# A nanobody against a phage head-tail adapter protein

The target is a phage head-tail adapter protein from Lachnospiraceae, or possibly one domain of it.

Target sequence: MSIFYAIKKHAESLYNKTCNIYEYETVRDSETGIDSIQEVEKYSNIPCRISYKSIPNTTQTDTGASLSQSISLFCSPDINIKAGSRIVCDNKTYKSSGEPARYISHQRIELILEREWA

Starting nanobody, numbered sequentially along the chain: DVQLVESGGGSVQAGGSLRLSCAASGRTSSIYIMAWFRQAPGKEREFVVAISRSSGSTSYADSVKGRFTISVDNAKDTVYLQMNSLKPEDTAVYYCAAIVLGDDDDFLQDYWGLGTQVTVSS

Modelled complex:
Amino acid sequence: MSIFYAIKKHAESLYNKTCNIYEYETVRDSETGIDSIQEVEKYSNIPCRISYKSIPNTTQTDTGASLSQSISLFCSPDINIKAGSRIVCDNKTYKSSGEPARYISHQRIELILEREWA
Amino acid sequence: DVQLVESGGGSVQAGGSLRLSCAASGRTSSIYIMAWFRQAPGKEREFVVAISRSSGSTSYADSVKGRFTISVDNAKDTVYLQMNSLKPEDTAVYYCAAIVLGDDDDFLQDYWGLGTQVTVSS
């Protein structure tokens, strides 16, 4: 068993949720043949983990409550997630921010929580 | 974080030997595995050898078995690659890698050195 396979399997054991990821693409309508730019579900049911970490807050305000948290997405390094992609996990919607940190076994992407509904 | 610095690369004729070193610094107590990879021009980076720091278990690519030996000096956080019976096919940039437990999560992170050139002329 290769070392890469072993560390990838370890990361897979840590994923505890799934997410859907949406990006803009040029899409051809099969009935009309016309191309358009649409937000499409690029990846579906991706195993993942979302981690929230509190940031020590010396300047917190009511409007800064979400800014006092660091939210990270962990998922397979084999998928390409662009900055600004919309990520839906459970009943929450996030936006990916910045470049991912890529490792052999996973990638870590900073998220911004955009909305939550029950 | 972990920084890795390779040394010991150079030019040698076929049949010769070289010894590579990789010194780790930073969060070295969190390193599980030290490894060597190599990349020849126009080819993908390939696995050469790994060693578990806790058990001392090693794993070698078939192409180097019997010719290459990995060892570790835990007091110096340094891993060595003794390369014997070198062939022109061993010509590559050799990269040191460390597999590390991530901060505040159980994910494994990999850190890489910048590499050291090994050239084997026929």
């Amino acid at each position: 068993m290769s070392i890469f396979y072993a560390i990838k399997k370890h990361a897979e054991s840590l994923y505890n949720k799934t997410c859907n990821i949406y990006e803009y693409e040029t899409v051809r309508d099969s009935e009309t043949g016309i191309d358009s730019i649409q937000e499409v579900e690029k990846y579906s049911n991706i195993p993942c983990r979302i981690s929230y970490k509190s940031i020590p807050n010396t300047t917190q305000t009511d409007t800064g409550a979400s800014l006092s948290q660091s939210i990270s997405l962990f998922c397979s390094p084999d998928i390409n997630i662009k900055a600004g992609s919309r990520i839906v996990c459970d009943n929450k919607t996030y936006k990916s921010s910045g470049e991912p940190a890529r490792y052999i076994s996973h990638q870590r992407i900073e998220l911004i929580l955009e909305r939550e509904w029950a | 974080d972990v920084q890795l610095v390779e040394s010991g690369g150079g030019s040698v004729q076929a049949g010769g030997s070289l010894r590579l070193s990789c010194a780790a610094s930073g969060r070295t107590s969190s390193i599980y595995i030290m490894a060597w990879f190599r990349q020849a021009p126009g080819k993908e980076r390939e696995f050469v050898v790994a060693i578990s720091r806790s058990s001392g278990s090693t794993s070698y690519a078939d192409s180097v078995k019997g010719r290459f030996t990995i060892s570790v000096d835990n007091a110096k956080d340094t891993v060595y690659l003794q390369m014997n019976s070198l062939k022109p096919e061993d010509t590559a940039v050799y990269y040191c890698a460390a597999i590390v437990l991530g901060d505040d999560d159980d994910f494994l992170q990999d850190y890489w050195g910048l590499g050291t050139q090994v050239t084997v002329s026929s």

All structures and binding effects here come from computed models of the complex, not from measurements.

## The pocket around binder position 107

Round 1 is F107I, and with it in place, predicted binding falls sharply. The binder's Phe107, in the CDR3 loop, nestles among the target's Ala11, Leu14, Tyr15, Arg49, Phe74 and His106, where a helix meets strands. The isoleucine variant cannot be placed reliably on the target. Isoleucine is hydrophobic too, but probably lacks the breadth to span this pocket.

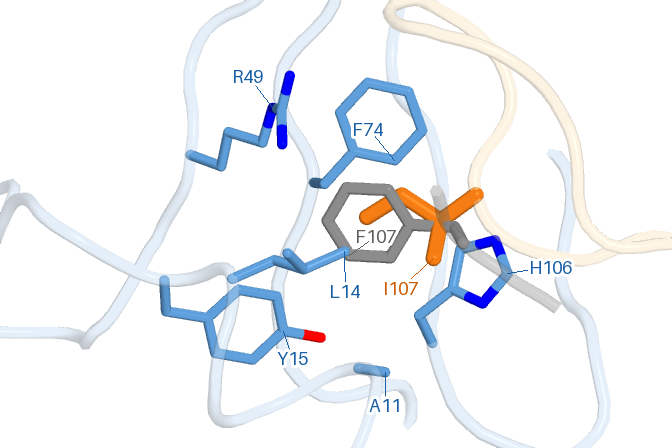
F107I beside the target's Leu14, Tyr15 and Phe74, with the old side chain gray, the new one orange and target residues blue. Each close-up shows one of several predicted models, with close polar atoms joined by dashes; the description keeps to bonds found in a majority of the models.

In round 2, the F107V variant's predicted affinity decreases steeply. Valine is smaller still, and again no trustworthy binding pose emerges.

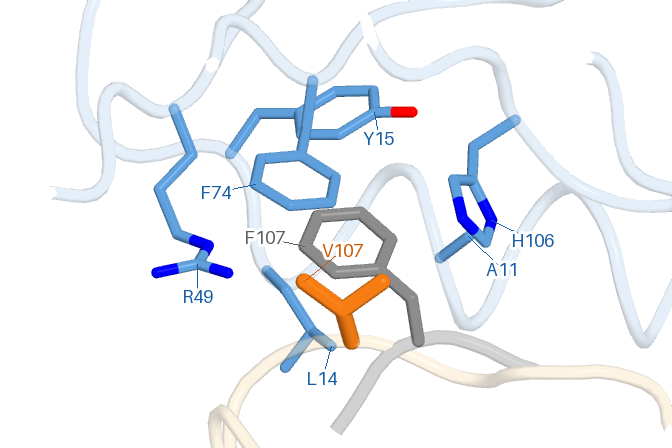
F107V among the target's Ala11, Leu14, Tyr15 and Phe74.

Round 3 sets F107Y against the starting design, and the predicted advantage goes to the start. Tyrosine keeps the ring, yet its pose is also uncertain. The added hydroxyl may find neither room nor a partner, which would make this pocket selective for both shape and polarity.

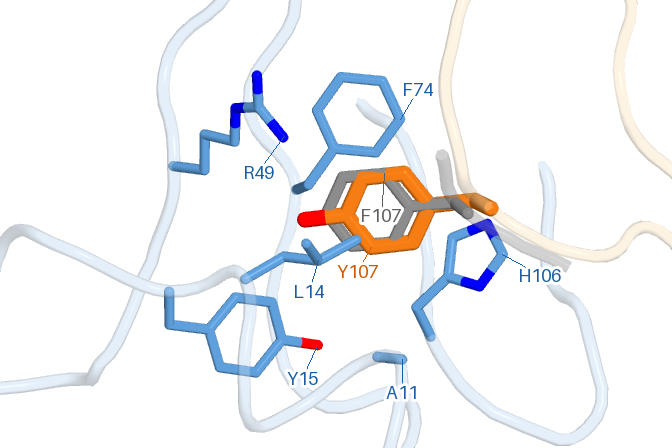
F107Y with the target's Tyr15, Arg49, Phe74 and His106.

## On either side of the pocket

Predicted affinity following D106P, in round 4, turns out higher. Like the binder's Asp106, proline touches the target's Leu14 and makes a backbone hydrogen bond to its His10. The binder's framework residue Trp112 also picks up the target's Phe4. A nonpolar ring plausibly suits a leucine neighbor better than a carboxylate does, and proline may stiffen the loop. D106P is carried forward.

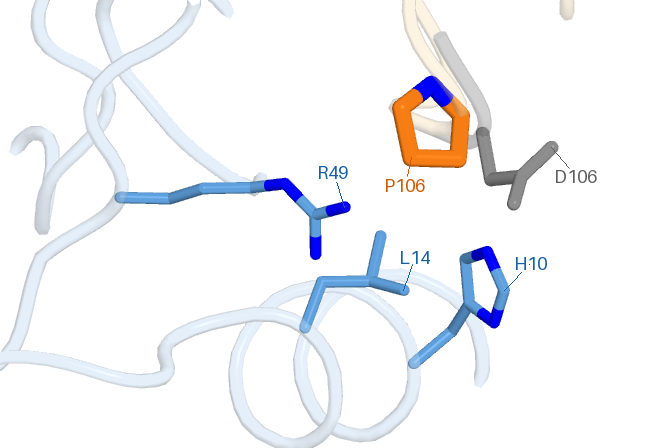
D106P near the target's His10, Leu14 and Arg49.

With Q109E in place in round 5, modelled binding rises. Glutamate keeps glutamine's contact with the target's Tyr103 and adds a salt bridge to its Arg108, while the binder's Tyr111 gains a hydrogen bond to that same Tyr103. The likely benefit is a complementary charge with almost no change in shape. D106P/Q109E is now the best design so far.

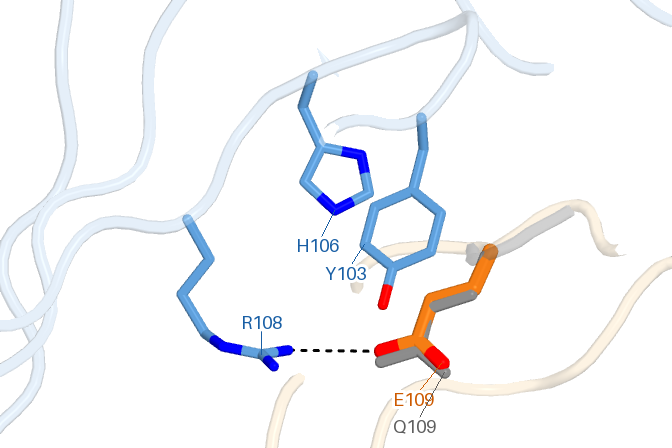
Q109E with the target's Tyr103, His106 and Arg108.

## Near the target's Lys53 and Ile7

In round 6, the D104M variant's predicted affinity decreases. Aspartate and methionine both lie against the target's Lys53, so the contacts don't explain the drop. The mutation is set aside.

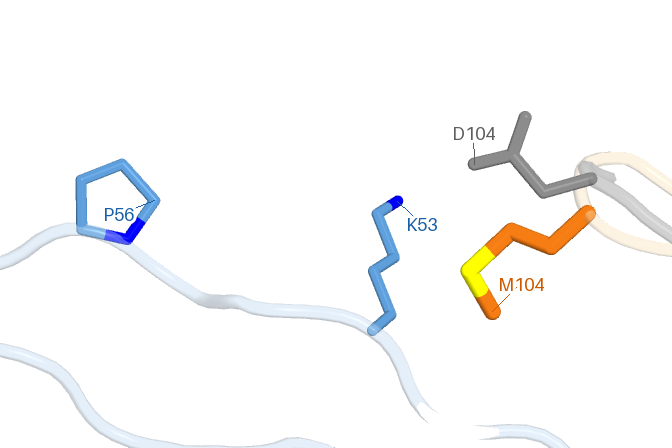
D104M beside the target's Lys53 and Pro56.

Round 7 compares I99Y with the best design so far, and the prediction goes heavily against the variant. Tyrosine touches the target's Ile7 as isoleucine did, and the binder's Phe47 gains a contact with the target's Ile3. However, the binder's Leu108 loses its contact with the target's His10 and its backbone hydrogen bond to the target's Ser105. The bond from binder Tyr111 to target Tyr103 goes too. The bulkier ring seems to nudge the rest of CDR3 out of position.

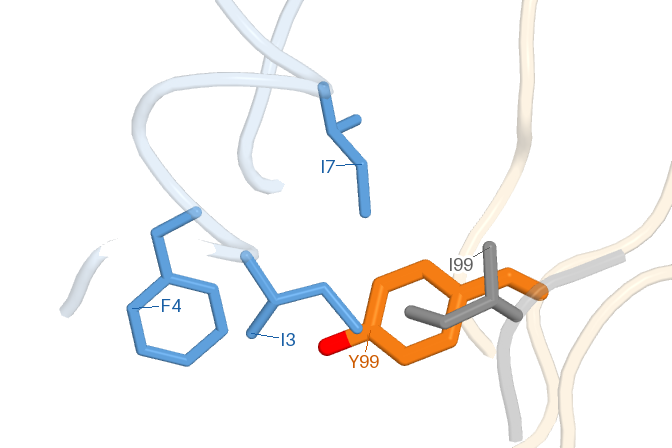
I99Y with the target's Ile3, Phe4 and Ile7.

## Along the target's strands

Computed affinity following D105Q/E109D, in round 8, turns out lower. The binder's Gln105 stays against the target's Phe74, and the binder's Asp103 gains a salt bridge to the target's Lys53. Asp109 still touches the target's Tyr103, but trades the salt bridge with the target's Arg108 for a hydrogen bond to its His106. Aspartate may be too short to reach the arginine, though either mutation could account for the decline.

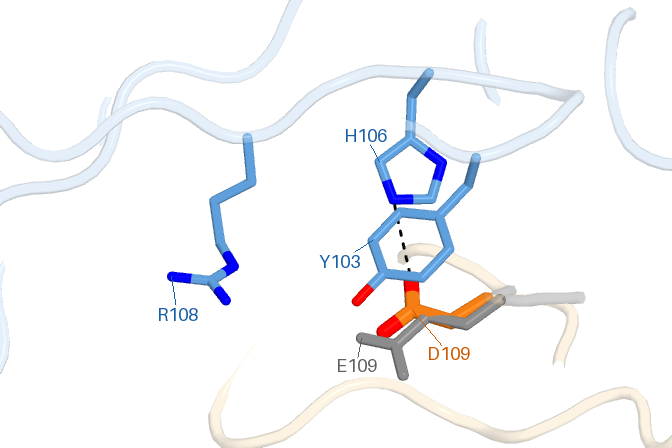
E109D with the target's Tyr103, His106 and Arg108.

Round 9 tries F107Y on the D106P/Q109E design, and predicted binding falls sharply. Phenylalanine's pocket contacts again give way to an uncertain pose, so the new neighbors do not appear to make the hydroxyl acceptable.

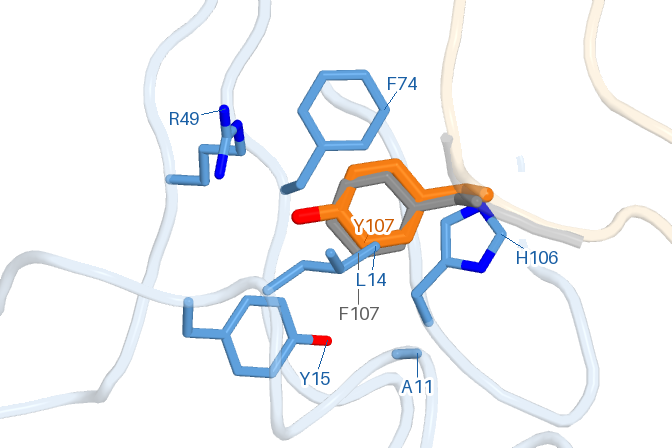
F107Y among the target's Leu14, Tyr15, Arg49 and Phe74.

In round 10, the D103T variant's predicted affinity is roughly maintained. The binder's Asp103 makes a backbone hydrogen bond to the target's Lys53, whereas threonine has no consistent contact. The hydrogen bond from binder Tyr111 to target Tyr103 also disappears. Neither bond seems essential here, but with nothing gained, D106P/Q109E remains the best design so far.

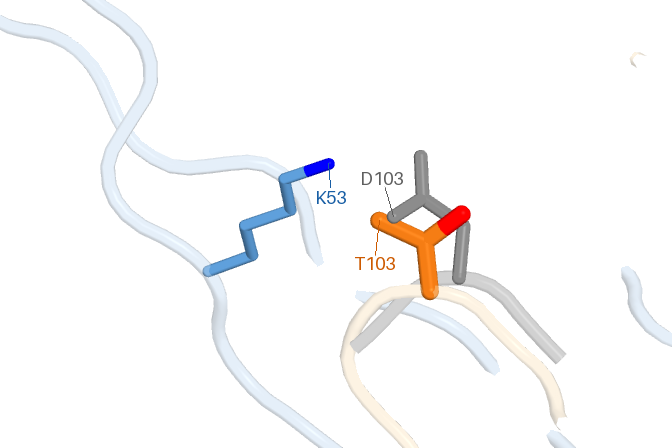
D103T next to the target's Lys53.

## Between the target's helix and its Ile104 loop

Round 11 weighs L108V against the best design so far, and the variant is at a large predicted disadvantage. The binder's Leu108 rests against the target's Ile7 and His10 while its backbone hydrogen-bonds to the target's Ser105. Valine retains only the Ile7 contact. Being shorter and branched close to the backbone, it probably cannot tie the helix and loop together.

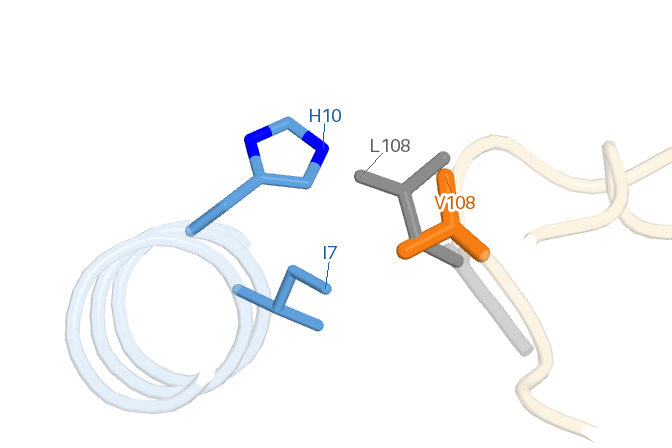
L108V against the target's Ile7 and His10.

Predicted affinity following D110R/Y111K, in round 12, turns out far lower. The binder's Asp110 touches the target's Tyr103 and Ile104 and hydrogen-bonds to the Ile104 backbone. The binder's Tyr111 both leans on and hydrogen-bonds to that Tyr103. With two long, positive side chains in their place, the model finds no dependable pose. Lost hydrogen bonds and reversed charge are both plausible causes, and the two mutations can't be separated.

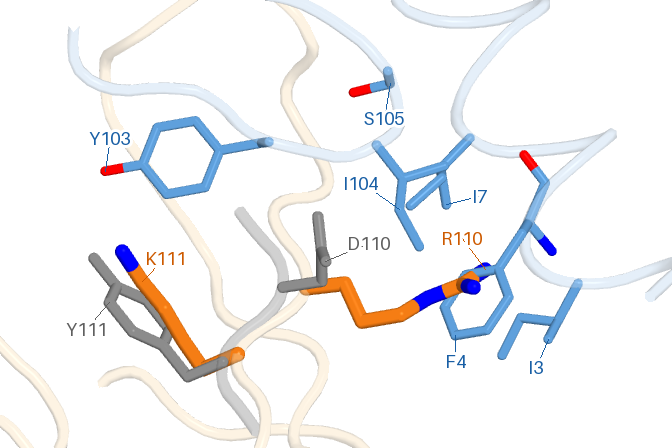
D110R/Y111K laid onto the earlier design's pose, near the target's Tyr103, Ile104 and Ser105.

With F107I in place on the D106P/Q109E design in round 13, computed binding falls steeply. As in round 1, the complex is poorly defined, suggesting that the surrounding contacts cannot make up for the missing ring.

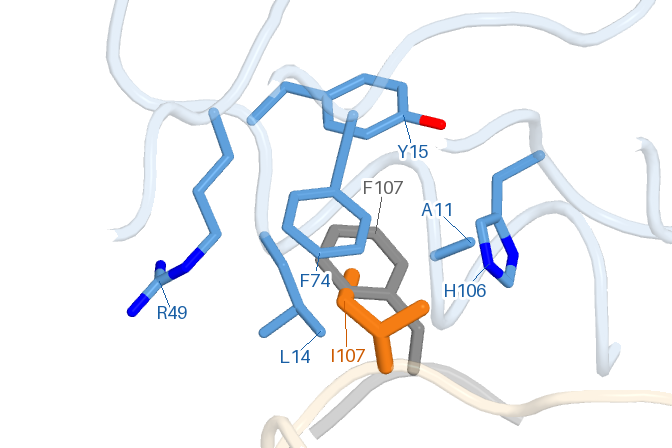
F107I among the target's Ala11, Leu14, Phe74 and His106.

In round 14, the I33L/D110S variant's predicted affinity decreases greatly. In CDR1, Leu33 touches the target's Ile3 just as isoleucine did. Ser110 keeps the contact and hydrogen bond with the target's Ile104 but no longer reaches its Tyr103, and the binder's Leu108 slips off the target's Ile7. The thinner packing may explain the loss, although neither mutation is tested alone.

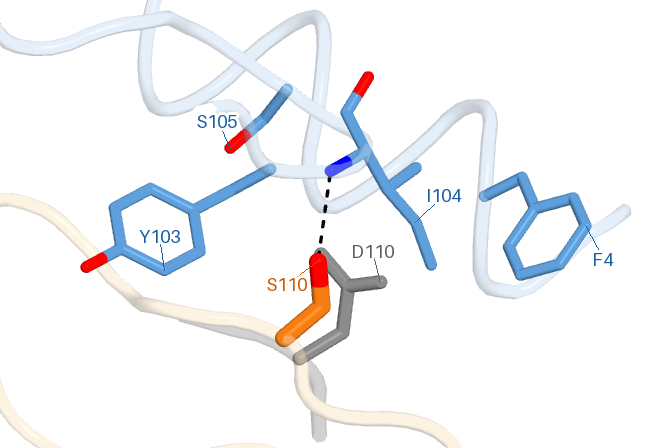
D110S with the target's Phe4, Tyr103, Ile104 and Ser105.

## CDR3 from the target's Lys53 to its Arg108

Round 15 pits D103F/D104M against the best design so far, and the predicted advantage goes to the variant. The binder's Phe103 preserves the backbone hydrogen bond to the target's Lys53, Met104 lies against that lysine, and the binder's Asp105 now forms a salt bridge with it. Removing two neighboring negative charges may let Asp105 settle into this pairing. D104M alone lowered predicted binding, so Phe103 changes the picture, but whether it would help without methionine is unknown. Both mutations are carried forward.

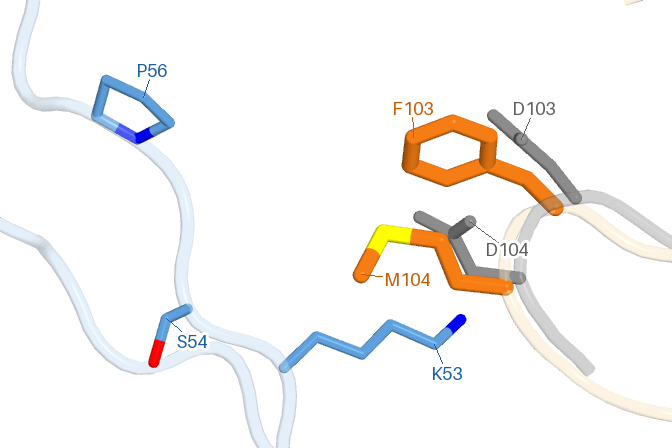
D103F/D104M beside the target's Lys53, Ser54 and Pro56.

Modelled affinity following P106Q/F107K, in round 16, turns out much lower. The binder gives up the proline beside the target's Leu14 and the ring in the pocket, and no credible pose remains. Lysine looks ill-suited to a largely nonpolar site bordered by the target's Arg49, though the glutamine may contribute as well.

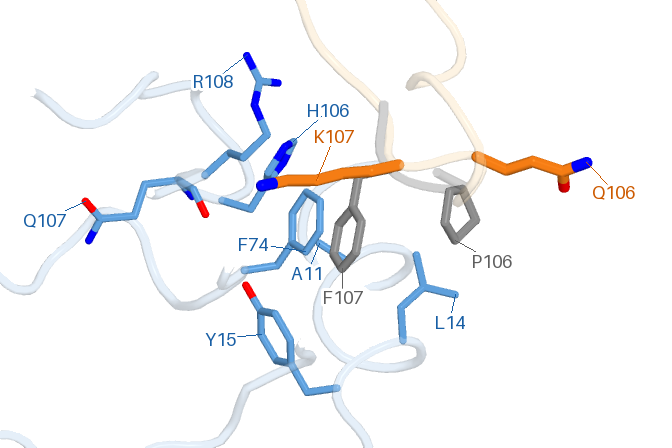
P106Q/F107K laid onto the earlier design's pose, with the target's Leu14, Tyr15, Phe74 and His106.

With P106A in place in round 17, predicted binding falls sharply. Alanine keeps the backbone hydrogen bond to the target's His10 but loses its Leu14, which both aspartate and proline reached. Farther away, the binder's Phe103 and Asp105 lose their bonds to the target's Lys53, and binder Tyr111 loses its bond to target Tyr103. Such scattered losses suggest that proline helps shape the whole loop.

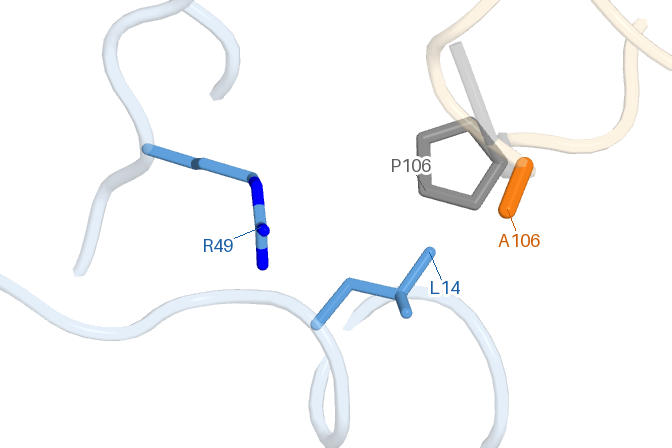
P106A near the target's Leu14 and Arg49.

In round 18, the E109L variant's predicted affinity decreases by a wide margin. Leucine still touches the target's Tyr103 but cannot form a salt bridge with its Arg108. Hydrogen bonds also vanish from the binder's Phe103, Leu108 and Tyr111 to the target's Lys53, Ser105 and Tyr103, respectively. Nonpolar contact alone seems a poor substitute for the charge pair.

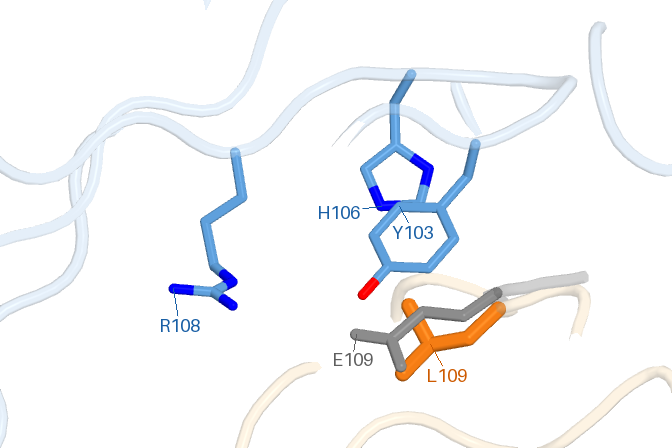
E109L with the target's Tyr103, His106 and Arg108.

## The complete interface

The best design overall comes from round 15 and carries D103F/D104M/D106P/Q109E. It is predicted to bind far better than the starting nanobody, with a confidently modelled interface.

Final sequence: DVQLVESGGGSVQAGGSLRLSCAASGRTSSIYIMAWFRQAPGKEREFVVAISRSSGSTSYADSVKGRFTISVDNAKDTVYLQMNSLKPEDTAVYYCAAIVLGFMDPFLEDYWGLGTQVTVSS

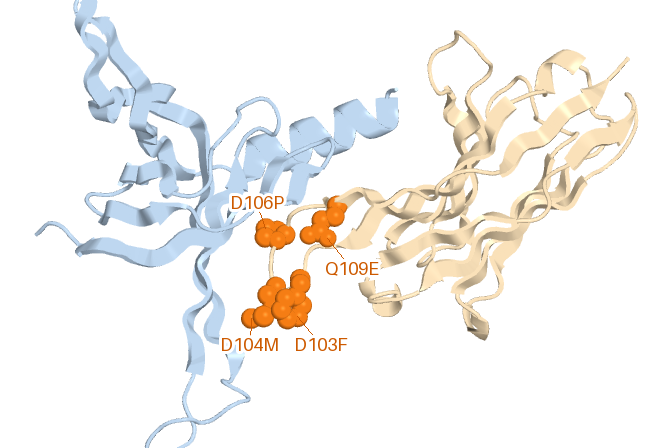
The whole final complex, with the target pale blue, the binder pale orange and the side chains that differ from the start as orange spheres.

The predictions favor a binder that grips this target mainly through CDR3, with phenylalanine at binder position 107 filling the pocket between helix and strands. They favor proline at 106 against the target's Leu14, leucine at 108 spanning its Ile7 and His10, and isoleucine at 99 beside its Ile7. The binder's Ile33, Phe37 and Trp112, never changed on their own, cover the target's Ile3 and Phe4.

Around that nonpolar core, the models prefer well-placed acids: glutamate at binder position 109 for the target's Arg108, and aspartate at 105 for its Lys53, with Phe103 and Met104 together alongside. They also support keeping the binder's Asp110 and Tyr111 against the target's Tyr103 and Ile104, although the evidence comes only from paired mutations.

The predictions argue against branched aliphatic side chains or an added hydroxyl at binder position 107, shrinking 106 or 108, a bulky tyrosine at 99, leucine at 109, and a pair of positive charges at 110 and 111.